Target, the dinitrogenase iron-molybdenum cofactor biosynthesis domain-containing protein from Ancylomarina (possibly a single domain of it): MIAAIPVMSDTNEAQLSSKFARSPYFVLVDKSKKVYRFVKNPFANDEKGVGPKILTLLCQDNGVDAFIAFELGLKLQQLAKAKGLQFIILNENKKQLSDILKLMGID

Starting design, a 64-residue minibinder: QYSSMEKLFFFFVRKYPDLGPFPLFQNPEVKYITVEELEEIKKKHPEYKEAIEDGIEFVKKENQ

The site combined a hydrophobic patch (target Met1, Ile68, Ile88, Leu90, Ile100, Leu103 and Met104) with the edge of the strand carrying Phe87. The binder's first helix covered the patch with Phe9, Phe10 and Val13, and the following loop paired with the strand through Phe25. Nothing was assayed; all structures and effects on binding were computational predictions. Each round was compared with the parent, the best design up to that point.

In round 1, changing proline 28 to glycine probably left recognition of the target intact, according to the model. Binder Pro28 had rested against target Gln77, Lys81, Phe87 and Ile89, whereas glycine made only a backbone hydrogen bond to Gln77. The ring's packing appeared dispensable, and the parent was kept.

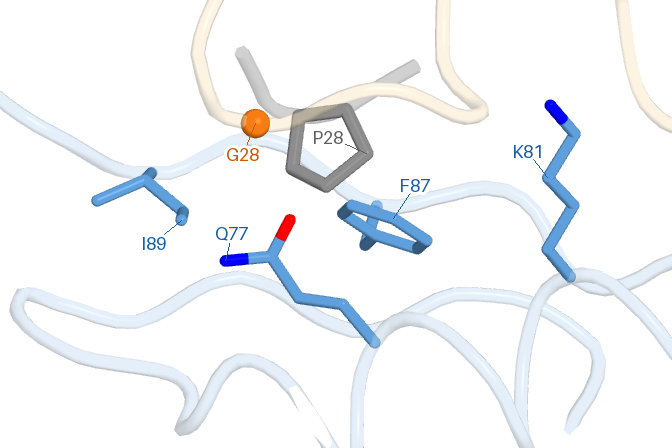
Proline 28 to glycine beside target Gln77, Lys81, Phe87 and Ile89, with the old side chain gray, the new one orange and target residues blue. These views use one predicted model apiece and draw its polar contacts as dashes; the text follows the consensus of the predictions, so the two can differ.

In round 2, serine 4 to threonine with proline 21 to histidine was neutral for predicted binding. Binder Thr4 made no lasting contact. His21 packed against target Asp65 and hydrogen-bonded to the Gly84 backbone, where proline had only grazed the surface, but this brought no net advantage and neither substitution was retained.

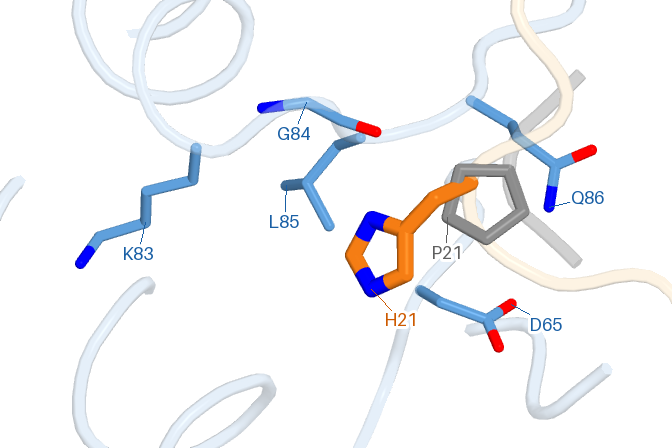
Proline 21 to histidine near target Asp65, Gly84 and Gln86.

In round 3, the binder with valine 13 changed to proline was predicted to engage the target far less tightly than the parent. Binder Val13 had touched target Met1, Lys31 and Met104; the variant could not be placed reliably. Proline lacks a backbone amide hydrogen and probably disrupted the helix.

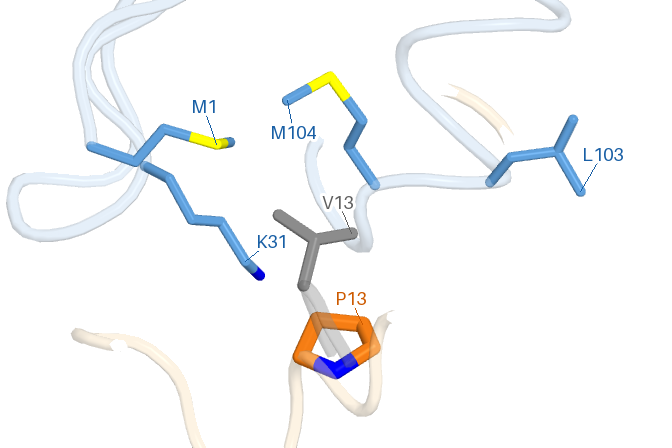
Valine 13 to proline, overlaid on the parent's pose, near target Met1, Lys31 and Met104.

Round 4 tested phenylalanine 25 to glutamate with glutamine 26 to glutamate, and the computed verdict was a loss. The original residues had hydrogen-bonded to the backbones of target Phe87 and Gly84, respectively, and the variant had no dependable binding mode. Adjacent carboxylates may have been costly to desolvate at this strand edge.

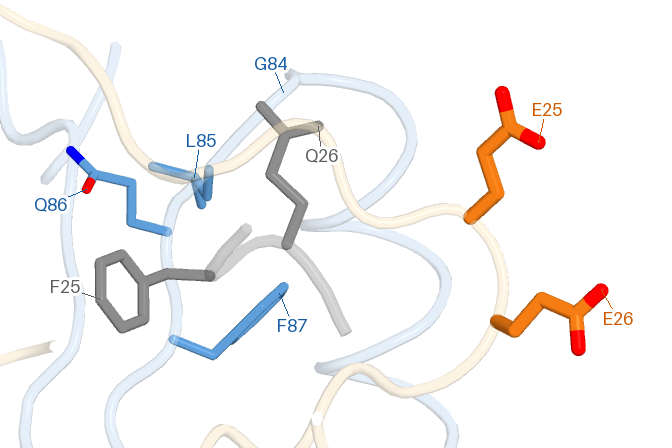
Phenylalanine 25 and glutamine 26 to glutamate, overlaid on the parent's pose, near target Gly84, Gln86 and Phe87.

In round 5, proline 21 to threonine probably preserved recognition in the model. Both residues merely brushed target Gly84 and Gln86, consistent with a tolerant position, although binder Gln26 lost its bond to Gly84. The parent stood.

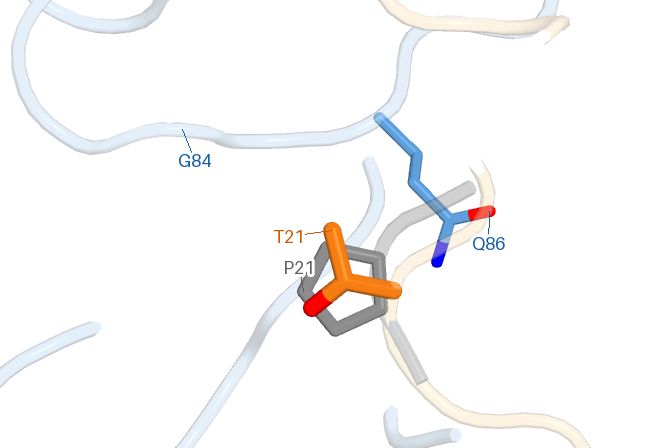
Proline 21 to threonine near target Gly84 and Gln86.

In round 6, methionine 5 to lysine was neutral for modelled binding and was not adopted. Unlike methionine, the lysine packed against target Ile88. However, binder Glu6 lost its salt bridge to target Lys95 and binder Pro28 lost some packing, so gains and losses may have cancelled.

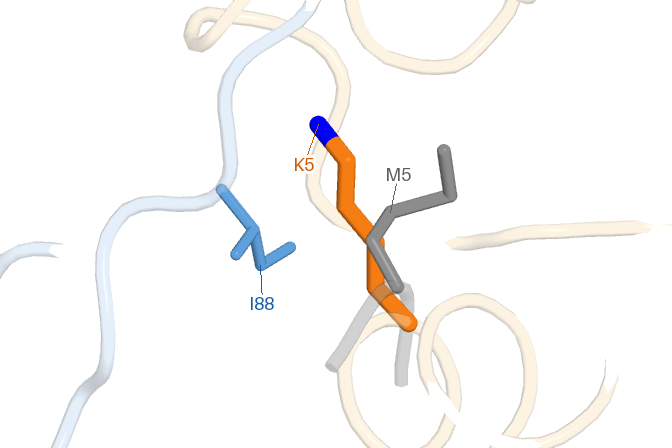
Methionine 5 to lysine beside target Ile88.

In round 7, the binder bearing proline 17 to glycine, phenylalanine 22 to tyrosine and phenylalanine 25 to leucine was predicted to bind less tightly. The pose shifted. Binder Tyr22 reached target Ile88, but Gly17 scarcely met target Lys31, on which proline had packed, and Leu25 lost the pairing with target Phe87. A loosened loop was plausible, though no single substitution could be blamed.

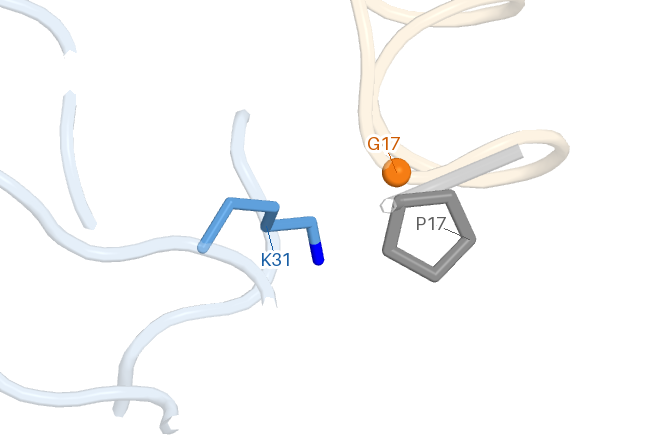
Proline 17 to glycine beside target Lys31.

Round 8 combined glutamate 6 to tryptophan with glycine 55 to alanine, for a computed gain. Binder Glu6 had touched target Leu90, bonded to the Asn91 backbone and formed a salt bridge with Lys95. Tryptophan gave up the salt bridge but spread across Leu90, Asn91, Glu92 and Lys95, still hydrogen-bonding to Asn91. Binder Ala55, away from the target, may have stabilized the third helix. Their contributions were not separated, and both entered the new parent.

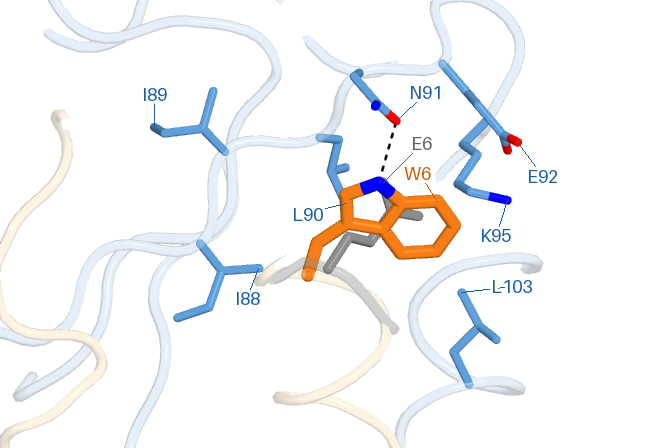
Glutamate 6 to tryptophan among target Leu90, Asn91, Glu92 and Lys95.

In round 9, phenylalanine 9 to serine, phenylalanine 10 to glutamine and glutamine 26 to tyrosine together severely impaired predicted recognition. No credible complex emerged. Binder Phe9 had covered target Met1 and Ile88, and Phe10 had contacted Ile68, Leu90, Ile100, Leu103 and Met104. Polar replacements presumably could not bury this greasy surface, although replacing Gln26, which had bonded to target Gly84, may also have mattered.

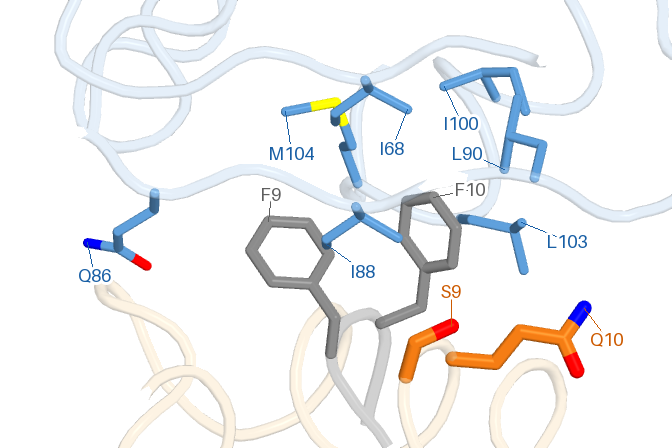
Phenylalanine 9 to serine and phenylalanine 10 to glutamine near target Ile68, Ile88, Leu90 and Leu103.

In round 10, valine 13 to alanine was detrimental to predicted binding. Alanine made a backbone hydrogen bond to target Lys31 but lacked valine's packing on Met1, Lys31 and Met104. Since alanine suits helices, the likely cost was lost hydrophobic bulk.

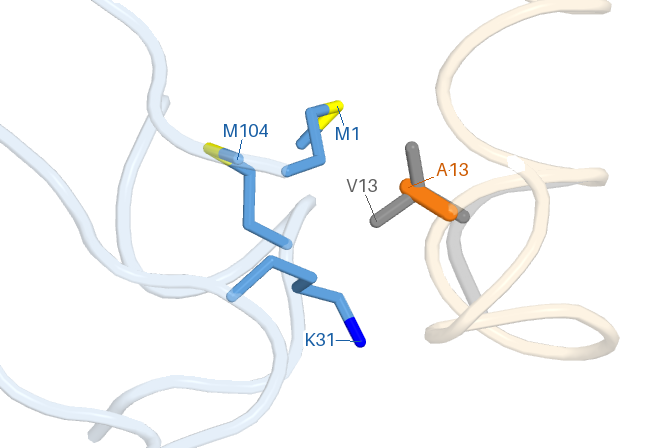
Valine 13 to alanine near target Met1, Lys31 and Met104.

In round 11, the binder carrying tryptophan 6 to glutamate, phenylalanine 22 to leucine and proline 28 to lysine was expected to bind less tightly. Binder Glu6 recovered the salt bridge with target Lys95 but not the indole's broad packing. Leu22 lost a backbone bond to target Gln86, and Lys28 only skimmed target Gln77 and Phe87. Any of these could have contributed.

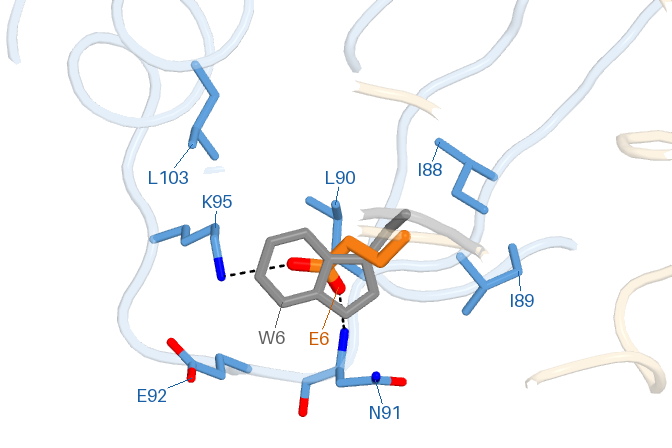
Tryptophan 6 to glutamate near target Leu90, Asn91 and Lys95.

Round 12 tested phenylalanine 10 to methionine, and the computed result was a large loss. The variant had no trustworthy pose. Hydrophobicity alone thus seemed insufficient: the pocket between target Ile68, Leu90, Ile100, Leu103 and Met104 apparently required a broad, rigid ring.

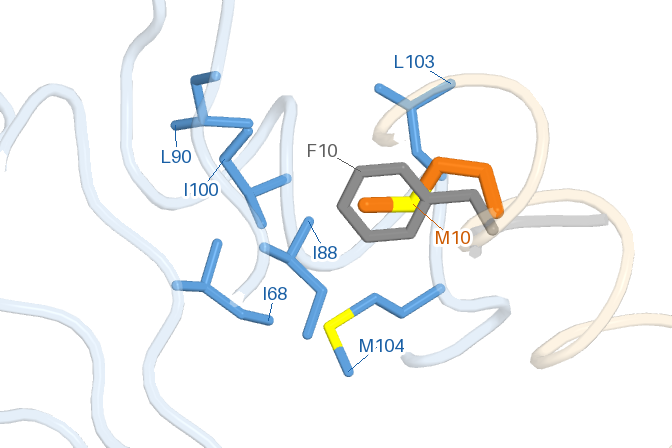
Phenylalanine 10 to methionine among target Ile68, Leu90, Ile100, Leu103 and Met104.

In round 13, phenylalanine 10 to isoleucine, proline 17 to serine and proline 28 to leucine greatly weakened modelled recognition, again leaving the placement unresolved. Binder Pro17 had been peripheral and Pro28 had tolerated glycine. A poor fit of the short, branched isoleucine in the Phe10 pocket was therefore the likeliest cause, though it was not tested alone.

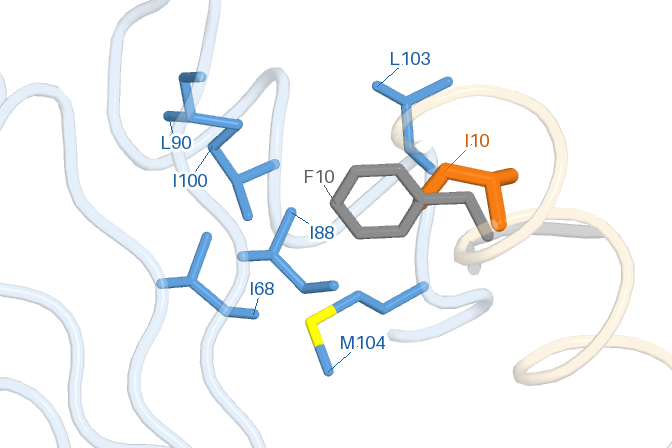
Phenylalanine 10 to isoleucine among target Ile68, Leu90, Ile100, Leu103 and Met104.

In round 14, phenylalanine 9 to tyrosine was beneficial for predicted binding and was carried forward. The ring kept target Ile88 and exchanged Met1 for Ile68, while binder Pro17 gained a backbone hydrogen bond to target Ser32. The hydroxyl had no identified bonding partner on the target, so it may have acted by reseating the ring.

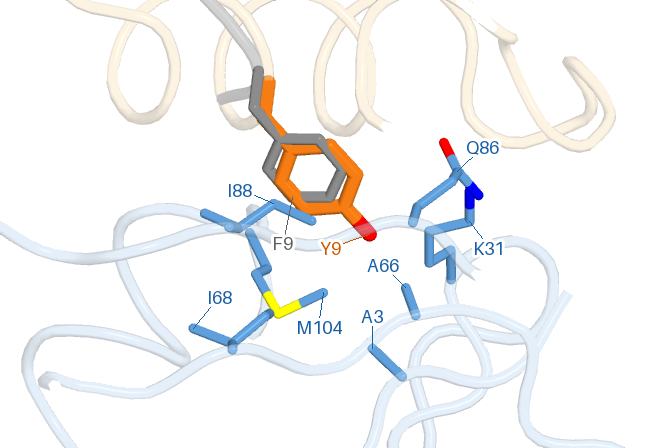
Phenylalanine 9 to tyrosine near target Ala66, Ile68, Gln86 and Ile88.

In round 15, the binder bearing valine 30 to lysine, isoleucine 41 to phenylalanine and lysine 61 to glutamate was predicted to engage the target more tightly and became the parent. None of these positions held a contact with the target before or after, so the interface did not explain the gain. An effect on the binder's own fold was possible.

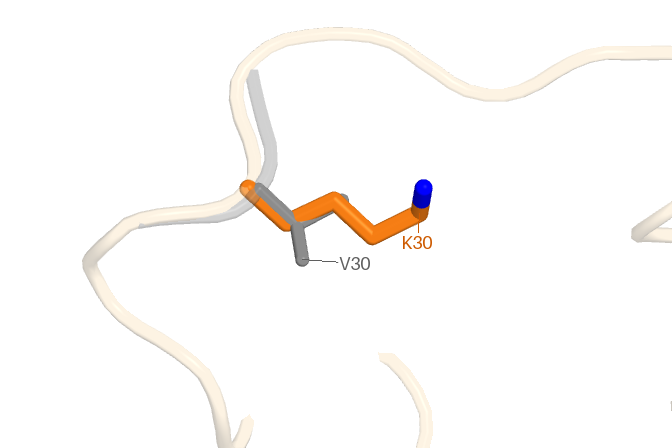
Valine 30 to lysine, with no target residue close enough to be drawn.

Round 16 combined phenylalanine 10 to leucine, phenylalanine 25 to tyrosine and glutamine 26 to leucine, for a computed loss. Binder Leu10 kept target Leu103 and Met104 but no longer reached Ile68, Leu90 or Ile100. Tyr25 preserved the strand pairing and added packing on target Ile88, while Leu26 lost the hydrogen bond to target Gly84. An underfilled pocket was the most plausible explanation, with the lost bond perhaps contributing.

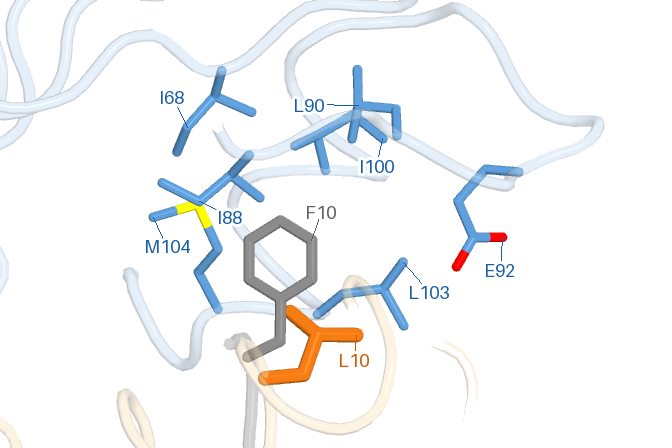
Phenylalanine 10 to leucine among target Ile68, Leu90, Ile100, Leu103 and Met104.

In round 17, returning tyrosine 9 to phenylalanine strongly impaired predicted recognition. The ring traded target Ile68 for Met1, and the bond from binder Pro17 to target Ser32 disappeared. This mirrored round 14 and supported tyrosine, although such modest contact changes did not fully explain the size of the effect.

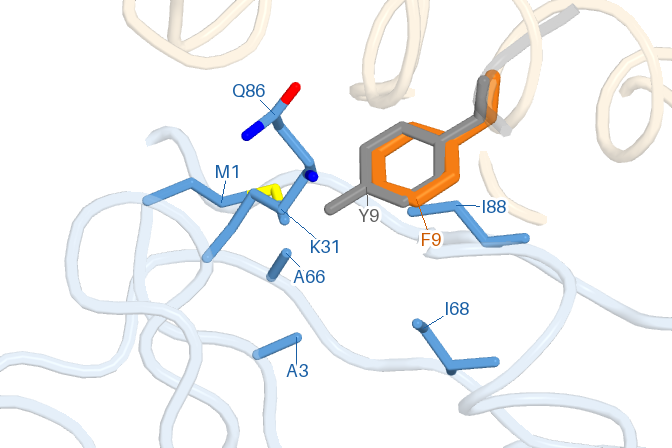
Tyrosine 9 to phenylalanine near target Met1, Ile68 and Ile88.

In round 18, tryptophan 6 to phenylalanine was detrimental to modelled binding. Phenylalanine packed on target Leu90, Asn91 and Glu92 but lost both the Lys95 contact and the hydrogen bond to Asn91. The indole's size and NH donor probably both counted.

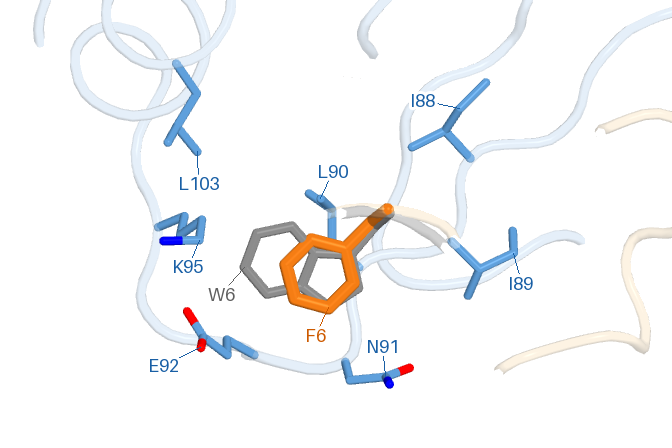
Tryptophan 6 to phenylalanine near target Leu90, Asn91, Glu92 and Lys95.

The best design overall, from round 15, carried Trp6, Tyr9, Lys30, Phe41, Ala55 and Glu61. It had a confidently modelled interface and was predicted to bind far better than the starting design.

Final sequence: QYSSMWKLYFFFVRKYPDLGPFPLFQNPEKKYITVEELEEFKKKHPEYKEAIEDAIEFVKEENQ

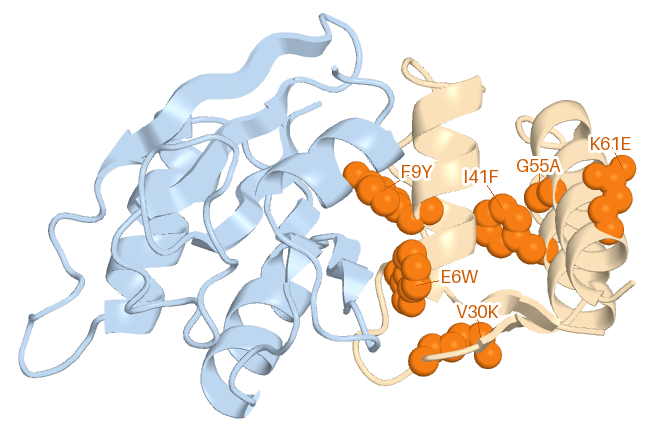
The final complex, with the target pale blue, the binder pale orange and side chains that differ from the start shown as orange spheres.

Overall, the predictions favored an intact helix presenting large aromatic side chains to the hydrophobic patch. They called for binder Phe10 in the pocket lined by target Ile68, Leu90, Ile100, Leu103 and Met104, Tyr9 over target Ile68 and Ile88, and Trp6 across target Leu90 and Lys95 with a hydrogen bond to Asn91. Binder position 13 suited a compact hydrophobe such as valine beside target Lys31 and Met104. The best designs also retained backbone pairing between binder Phe25 and target Phe87, whereas binder positions 21 and 28 tolerated some change. The predictions argued against non-aromatic residues at binder position 10, phenylalanine at 6 or 9, proline or alanine at 13, and paired glutamates at 25 and 26.